# Interface edits in an antibody Fv against an Arm DNA-binding domain

The Fv covers a face of an Enterobacteriaceae Arm DNA-binding domain-containing protein where strands and adjoining loops present aromatic, aliphatic and basic side chains. All structures and binding changes described here are computational predictions, not experimental observations.

Target sequence: MPPEEQKIINNQMIKSLEARSKPYKFSIGRGLFLLVNPTGSKCWRMKYRINGKEKSIAFGTWPDVTIN

Starting Fv: VH: QVQLPESGPRLVKPSETLSLTCSVSGESISNDDNHWTWIRQHPGKGLEWIGNILQGGFTFYSPSLKTRLTISIDTSKNQFYLRLNSATAADTAVYYCARLRVVDDDDDDVYLVMDVWGQGTTVTVSS VL: DIVMTQSPLSLPVTPGEPASISCRSSQSLNELGRKIRVDWYLQKPGQSPQLLIYLDSNRYSGVPDRFSGSGSGTYFTLKISRVEAEDVGVYYCMQSTRVPYTFGQGTKVEIK

Predicted complex (target, then binder):
Amino acid sequence: MPPEEQKIINNQMIKSLEARSKPYKFSIGRGLFLLVNPTGSKCWRMKYRINGKEKSIAFGTWPDVTIN
Amino acid sequence: QVQLPESGPRLVKPSETLSLTCSVSGESISNDDNHWTWIRQHPGKGLEWIGNILQGGFTFYSPSLKTRLTISIDTSKNQFYLRLNSATAADTAVYYCARLRVVDDDDDDVYLVMDVWGQGTTVTVSS
Amino acid sequence: DIVMTQSPLSLPVTPGEPASISCRSSQSLNELGRKIRVDWYLQKPGQSPQLLIYLDSNRYSGVPDRFSGSGSGTYFTLKISRVEAEDVGVYYCMQSTRVPYTFGQGTKVEIK
């Protein structure tokens, strides 16, 4: 059987992400994700490992930064 | 020692595409600790951030330029590029490429800083 | 967009004296539990900008300890405890808290 169809992520899908009572991550792939905060803000982050610790780079908020 | 020479045509006609190359020397452009950016400096004015390209090829741009702007990378040539379509006189500036170095701190984040800059190349948009 | 407003725009100095440059943002740059993303650059005459201070108060490698940064909220300061002739040029603050990342308009420091 073929693998399941890859999820296509666009700005309409990101706009539809709803806030929850706790922050949650929405993965884009290759370490890129949105942090969806309870306030409804959607913050772009990239996973980064340094000295065995996982950290992240915060570089902007959707829709100030959009997906292409 | 890392160096970031910019190159490209110094004169661009209005409505044409402004295209620049940043050649990275002294390290691999694919180094996970580094990302890449373009900045410009208008005559008699200050600095303007243009956009970033992160490892993995992710780009984000100044909203005022986004519709005309493409930043791309060629790891086999150790270069990254700026293309700005539909040039106008307002695009006349000195263009810099720079390295975005990852810096670690006490918190759960790492941060990006522009620690190495190219020497700059002047682009004039004029008929 | 976050506007970064520098003061003064021109700063004539005497070598050996202190100097202070301020930068005010149009919005608070505080982020709970995170470092303040304000950086300072110096562009010496005929040169590209060089990083001096990152994340509000950290001196970049090789920057003399006469340079210091501080601030929070909407008000940030770069101080030079004793100006030297090599410190002339244009100083820029920059915020990277929100896209677009923005610079102040610059402060020209020169020997009077």
């Amino acid at each position: 059987m073929p693998p399941e169809e890859q999820k296509i992520i666009n700005n309409q899908m990101i706009k539809s992400l709803e806030a929850r009572s706790k922050p949650y991550k929405f993965s884009i792939g290759r370490g890129l994700f949105l942090l969806v905060n309870p306030t409804g803000s959607k913050c772009w982050r990239m996973k980064y490992r340094i000295n065995g610790k996982e950290k992240s780079i915060a570089f902007g908020t959707w829709p100030d930064v959009t997906i292409n | 020692q890392v160096q970031l020479p910019e190159s490209g045509p110094r004169l661009v006609k209005p409505s044409e595409t402004l295209s620049l190359t940043c050649s990275v020397s002294g390290e691999s452009i694919s180094n996970d600790d580094n990302h890449w950016t373009w900045i410009r400096q208008h005559p008699g004015k200050g600095l303007e951030w243009i956009g970033n390209i992160l490892q993995g090829g992710f780009t984000f741009y100044s909203p005022s330029l986004k519709t005309r702007l493409t930043i791309s990378i060629d790891t086999s040539k150790n270069q990254f590029y700026l293309r700005l379509n539909s040039a106008t006189a307002a695009d006349t500036a000195v263009y810099y490429c720079a390295r975005l170095r990852v810096v670690d701190d006490d918190d759960d984040d790492v941060y990006l800083v522009m620690d190495v800059w190219g020497q700059g190349t002047t682009v004039t948009v004029s008929s | 967009d976050i506007v970064m407003t520098q003061s003064p725009l021109s700063l004539p100095v005497t070598p050996g004296e202190p100097a202070s440059i301020s930068c005010r943002s149009s919005q608070s740059l505080n982020e709970l539990g995170r470092k303040i993303r304000v950086d300072w650059y110096l562009q010496k005459p005929g040169q590209s900008p060089q990083l001096l201070i990152y994340l509000d108060s950290n001196r970049y490698s090789g920057v003399p300890d006469r340079f210091s940064g501080s601030g929070s909220g909407t008000y940030f300061t770069l101080k030079i405890s004793r100006v030297e002739a090599e410190d002339v040029g244009v100083y820029y603050c920059m915020q990277s808290t929100r896209v677009p990342y923005t610079f102040g308009q610059g402060t020209k420091v020169e020997i009077k």

Numbering is sequential along each chain. Antibody residues carry the prefix VH or VL, and unprefixed residues belong to the target. Each design is built on and compared with the baseline, the best design up to that point.

## Design 1: VH Q55P/V110L and VL L32M

VH Q55P/V110L is modeled together with VL L32M, and the combination appears to enhance binding. In CDR-H3, VH L110 keeps the valine's packing against Y48, K55 and I57 and its backbone hydrogen bond with S56, while also reaching I50. VH P55 in CDR-H2 only grazes M46 and Y48, and VL position 32 stays off the target.

Nearby, VH H35 replaces VH D33 as a hydrogen-bond partner of Y48. Fuller hydrophobic packing by leucine is a plausible source of the gain, although no edit is isolated. All three are carried forward.

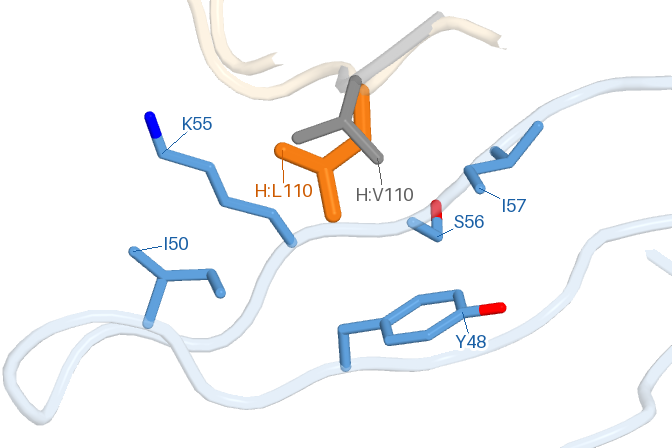
VH V110L beside Y48, I50, K55, S56 and I57, with the old side chain in gray, the new one in orange and target residues in blue. Here and below, any dashes link polar atoms that lie close in one sampled model; the text counts only contacts that most of the models share.

## Design 2: VH F58D/F60L/D109A

The VH F58D/F60L/D109A variant should bind far less tightly than the baseline. No reliable pose emerges. In the baseline, the CDR-H2 rings of VH F58 and VH F60 cover I28, R30, L32, F59 and V65, while VH D109 forms a salt bridge with R45. Placing a carboxylate on a largely nonpolar patch, trimming a ring and removing an ion pair could each contribute.

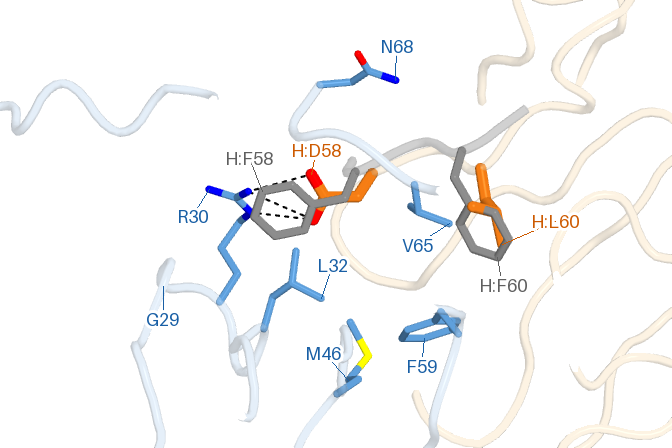
VH F58D/F60L near R30, L32, M46, F59 and V65.

## Design 3: VH G56A/T59N/F60V

Computed against the baseline, VH G56A/T59N/F60V is negative for binding. Within CDR-H2, VH A56 packs against R30 where glycine made a backbone hydrogen bond, and VH position 59 has no persistent contact before or after. VH V60 still meets F59 and V65, but offers less surface than phenylalanine. VH L54 also leaves M46 and VH F58 leaves R30, suggesting a less well seated loop.

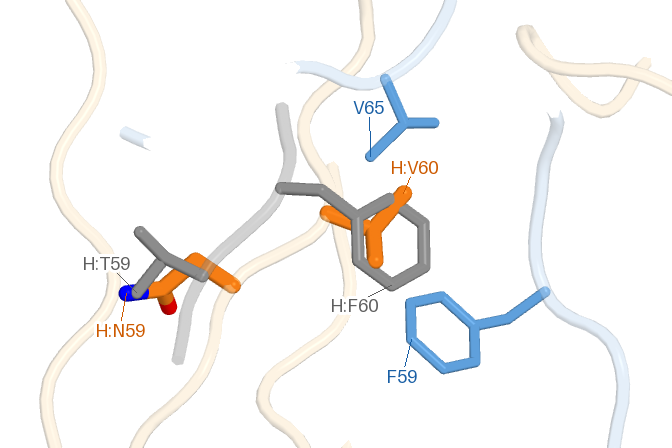
VH T59N/F60V with F59 and V65.

## Design 4: VH D104W

The modeled edit is VH D104W, and it appears to impair binding severely. The CDR-H3 aspartate lies against K55 and forms a salt bridge with it, whereas the variant cannot be placed with confidence. Tryptophan cannot supply the complementary charge, and its bulk may be hard to accommodate.

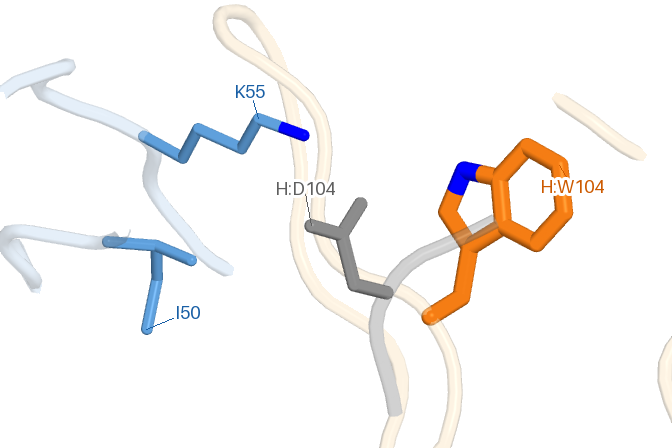
VH D104W, laid onto the earlier design's pose, near I50 and K55.

## Design 5: VH D107G

The VH D107G variant should bind more tightly than the baseline. This CDR-H3 residue hydrogen-bonds to K55 through its backbone, and glycine preserves that bond. Removing the side chain may relieve repulsion in an aspartate-rich loop or allow a more favorable turn.

Elsewhere, VH H35 gains packing with F59, VH P55 with M46 and VH F58 with I67, although VL Y101 loses its hydrogen bond to the F59 backbone. The edit joins the baseline.

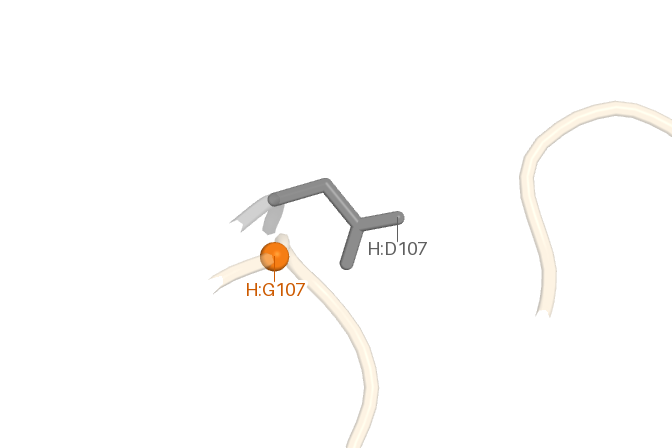
VH D107G, with no target residue close enough to be drawn.

## Design 6: VL R34I

For VL R34I, the computed outcome is roughly flat for binding. The CDR-L1 arginine sits near the like-charged R45, and isoleucine removes that pairing without forming a lasting contact of its own. The apparent repulsion may therefore cost little. The baseline keeps arginine.

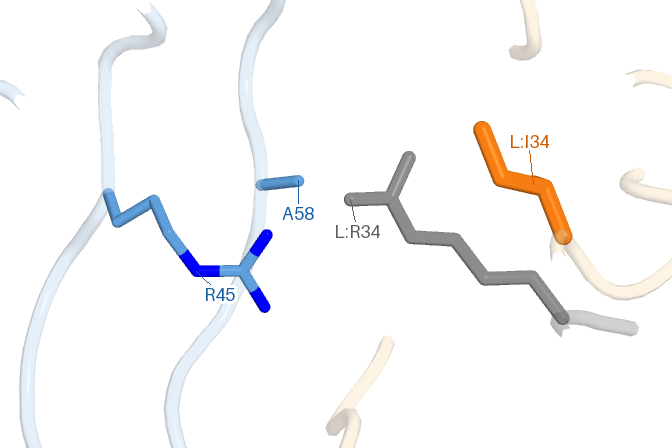
VL R34I near R45 and A58.

## Design 7: VH F60E/D108E/Y111H

Modeling VH F60E/D108E/Y111H indicates greatly impaired binding. The complex has no dependable pose. In the baseline, VH D108 only brushes K55 and S56, and VH Y111 only brushes I57, whereas VH F60 packs against F59, V65 and I67. Glutamate on that hydrophobic patch is the likeliest liability, although the two CDR-H3 edits may share the cost.

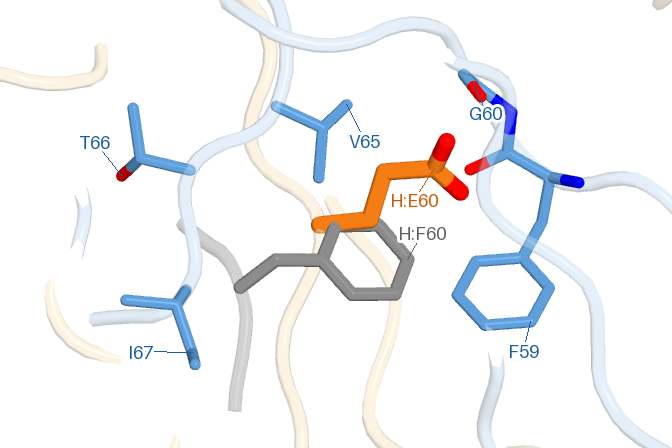
VH F60E beside F59, V65, T66 and I67.

## Design 8: VH D32R/Y111F and VL E31D

The variant combining VH D32R/Y111F with VL E31D should bind about as well as the baseline. In CDR-H1, VH R32 keeps the backbone hydrogen bond to Y48 and adds a bond to the backbone of R30. VH G56 also gains a bond to R30. VH F111 remains marginal at I57, and VL position 31 stays clear of the target. The added hydrogen bonds bring no net predicted benefit, and the edits are not kept.

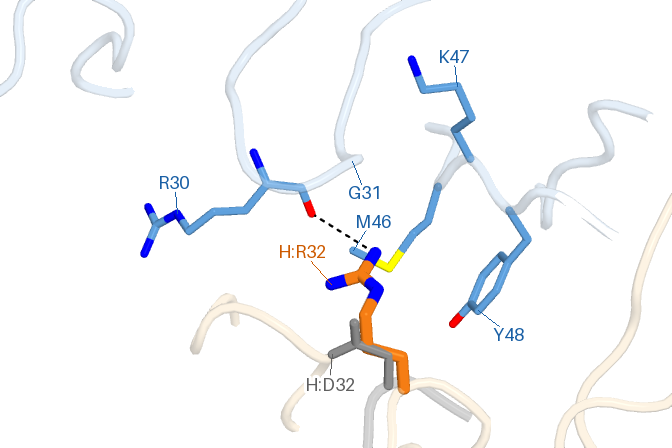
VH D32R near R30, M46, K47 and Y48.

## Design 9: VH P55D/D106T/L110R

Relative to the baseline, VH P55D/D106T/L110R is computed to be strongly negative for binding. Its pose is too uncertain to assign contacts. VH D106 makes little contact with K55 to begin with, but the other edits put charges where VH P55 packs against M46 and VH L110 lies among Y48, I50 and I57. Both sites probably prefer nonpolar groups, and arginine could also be repelled by K55.

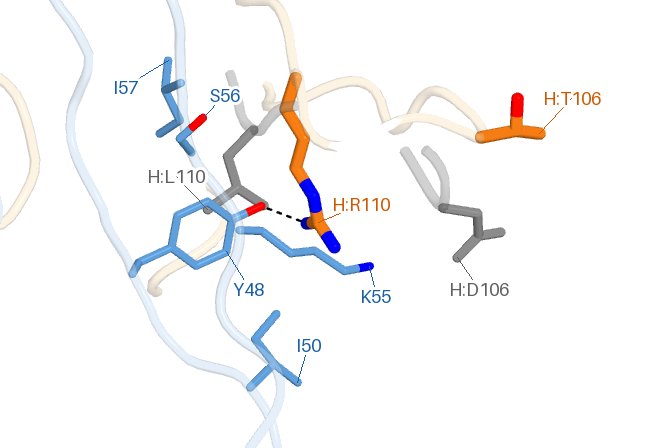
VH D106T/L110R with Y48, I50, K55, S56 and I57.

## Design 10: VH D32E/F60L/D104A

Here the model carries VH D32E/F60L/D104A, which appears to weaken binding sharply. VH E32 retains the backbone bond to Y48, but VH L60 only skims the F59, V65 and I67 patch, and VH A104 loses the salt bridge with K55. Either loss could matter. The latter agrees with design 4 in suggesting a need for negative charge at VH position 104.

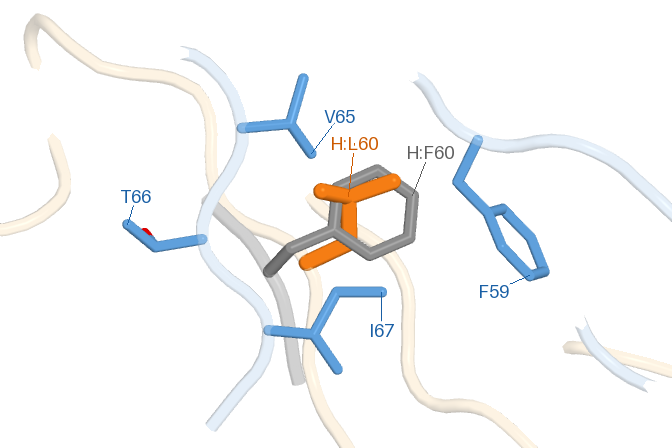
VH F60L beside F59, V65, T66 and I67.

## Design 11: VH L110F

The VH L110F variant is expected to bind much less tightly than the baseline. The ring keeps most of the leucine's partners and the backbone bond with S56, and it reaches K53. However, VH D32 loses its bond to Y48, VH P55 leaves M46 and VH F58 leaves R30. Despite new packing around Y48 and I50, the larger, rigid side chain may displace CDR-H1 and CDR-H2.

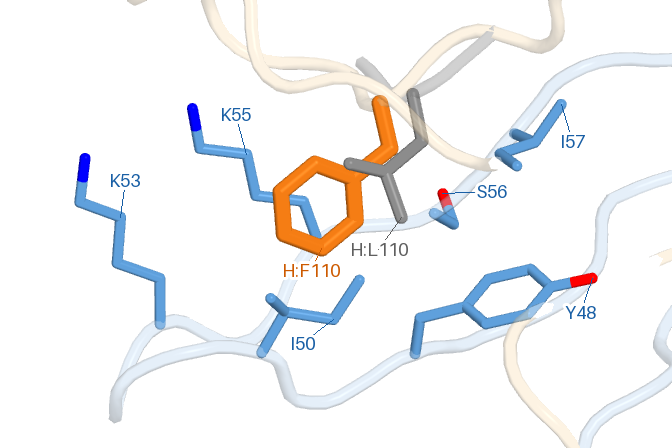
VH L110F among Y48, I50, K53, K55, S56 and I57.

## Design 12: VL K35P

The computed effect of VL K35P is negative for binding. Neither lysine nor proline at this CDR-L1 position makes sustained contact with the target, so the contacts do not explain the result. Proline may constrain the loop unfavorably.

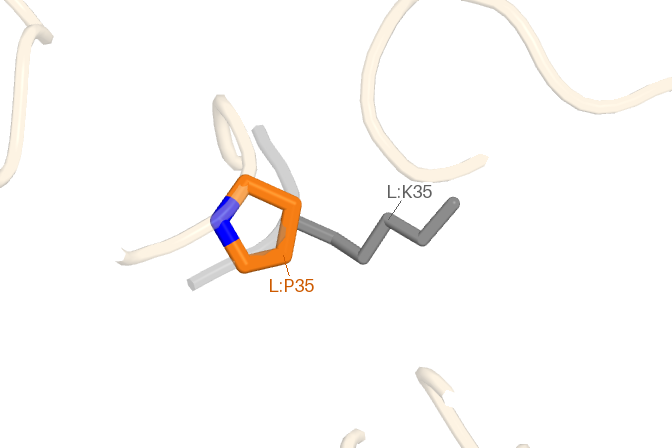
VL K35P, with no target residue near enough to be drawn.

## Design 13: VH Y61F/Y111L/L112P

When VH Y61F/Y111L/L112P is modeled, binding appears heavily impaired. The prediction settles on no trustworthy pose. VH Y61 and VH Y111 have only glancing baseline contacts, with N68 and I57 respectively, while VH L112 packs against I57. Proline could disrupt both that packing and the CDR-H3 backbone, but its effect is not isolated.

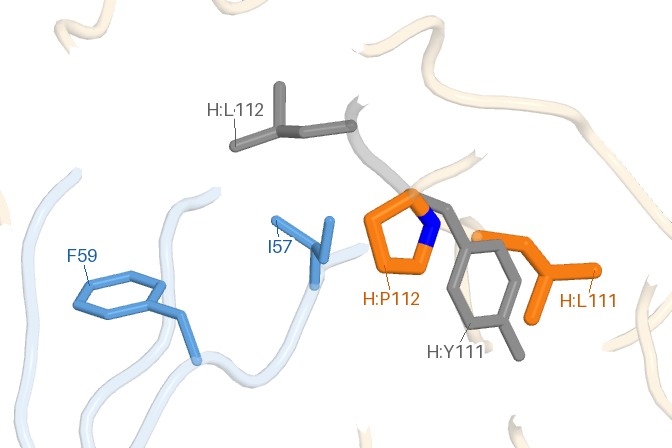
VH Y111L/L112P near I57 and F59.

## Design 14: VH H35Y

The VH H35Y variant should bind far more weakly than the baseline. The CDR-H1 histidine hydrogen-bonds to Y48 and packs against F59. Tyrosine still bonds to Y48 but packs against that residue instead of F59. VH L54 and VH P55 both leave M46, and VH T59 loses its backbone pairing with N68, suggesting that the longer side chain pushes CDR-H2 out of place.

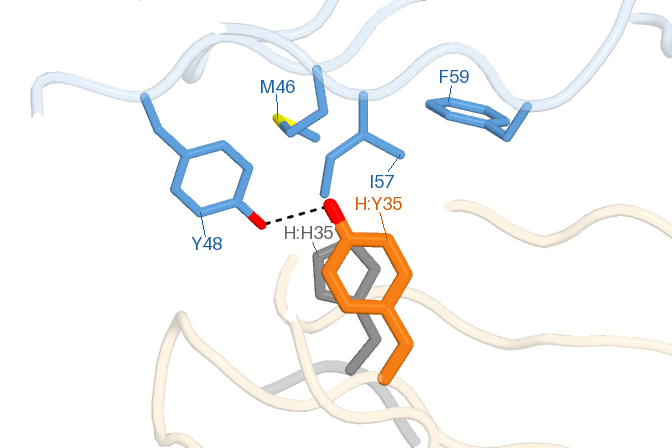
VH H35Y among M46, Y48, I57 and F59.

## Design 15: VH D33Y/F58M and VL Y101L

Computed against the baseline, VH D33Y/F58M with VL Y101L is highly unfavorable for binding. VH Y33 gains packing with Y48 and I50, and VH D32 forms a salt bridge with R30. However, VH M58 keeps only L32 and I67, giving up the phenylalanine's contacts with I9, I28, G29 and R30.

VL L101 loses a faint contact with F59, VH P55 leaves M46, and VH T59 loses its backbone bonds to N68. Poorer CDR-H2 contact plausibly outweighs the gains.

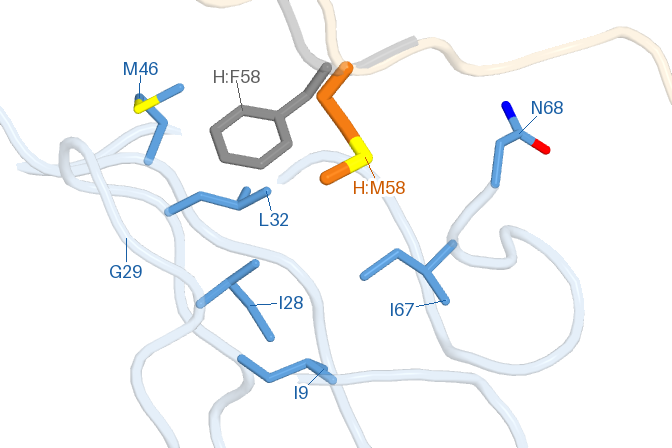
VH F58M near I9, I28, G29, L32 and I67.

## Design 16: VH D32T/Y61L and VL Y101E

The modeled combination of VH D32T/Y61L and VL Y101E appears to reduce binding substantially. VH T32 retains the backbone bond to Y48, VH L61 remains marginal at N68, and VL E101 loses the tyrosine's light contact with F59 from CDR-L3. VH T59 loses a bond to N68, while VH F60 gains W44 and T66. These modest changes do not readily explain so large an effect, though the two tyrosines may support the binding loops.

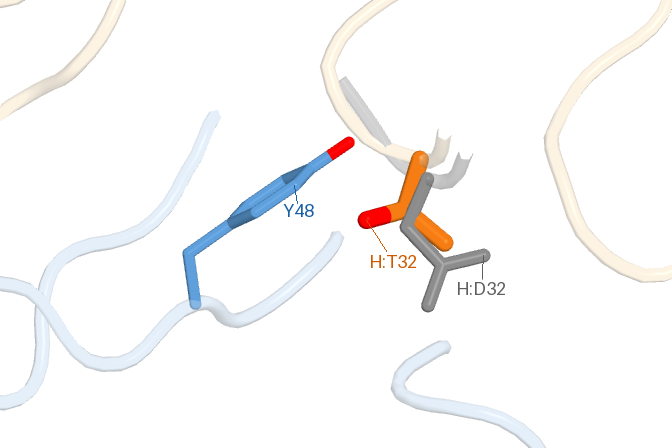
VH D32T beside Y48.

## The resulting Fv and what the predictions favor

Design 5 is the best overall, carrying VH Q55P/D107G/V110L and VL L32M. It is predicted to bind far better than the starting Fv, with moderate confidence in the interface.

Final Fv: VH: QVQLPESGPRLVKPSETLSLTCSVSGESISNDDNHWTWIRQHPGKGLEWIGNILPGGFTFYSPSLKTRLTISIDTSKNQFYLRLNSATAADTAVYYCARLRVVDDDGDDLYLVMDVWGQGTTVTVSS VL: DIVMTQSPLSLPVTPGEPASISCRSSQSLNEMGRKIRVDWYLQKPGQSPQLLIYLDSNRYSGVPDRFSGSGSGTYFTLKISRVEAEDVGVYYCMQSTRVPYTFGQGTKVEIK

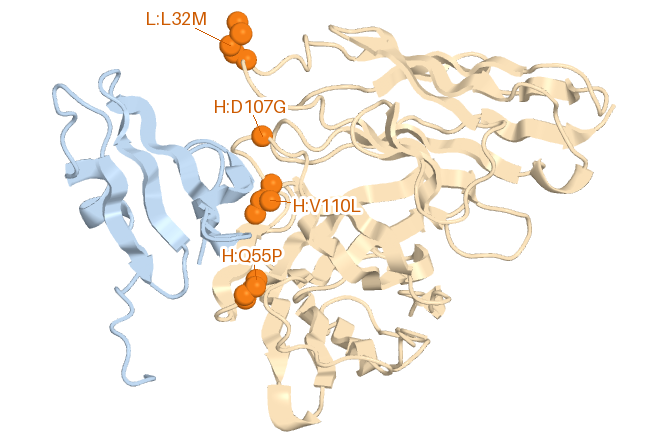
The final complex, with the target in pale blue, the Fv in pale orange and side chains that differ from the start as orange spheres.

The predictions favor an interface carried mainly by VH, with closely fitted hydrophobic side chains. Phenylalanine suits VH position 58, against I28, L32 and I67, and VH position 60, against F59, V65 and I67. Every replacement of either scores poorly, though always alongside other edits. Leucine suits VH position 110 among Y48, I50 and I57, and histidine suits VH position 35 between Y48 and F59. VH L54, VH P55 and VH L112 add nonpolar cover over M46 and I57.

Among polar features, the predictions favor aspartate at VH position 104 opposite K55, and glycine at VH position 107, where the backbone makes the contact. The best design also retains the salt bridge from VH D109 to R45 and backbone pairing with S56 and N68.

The changes to avoid are larger rings at VH positions 35 and 110, loss of the charge facing K55, proline at VL position 35 and, less certainly, charged groups on the hydrophobic patches. Added contacts do not reliably improve predicted binding, particularly when CDR-H2 loses its own.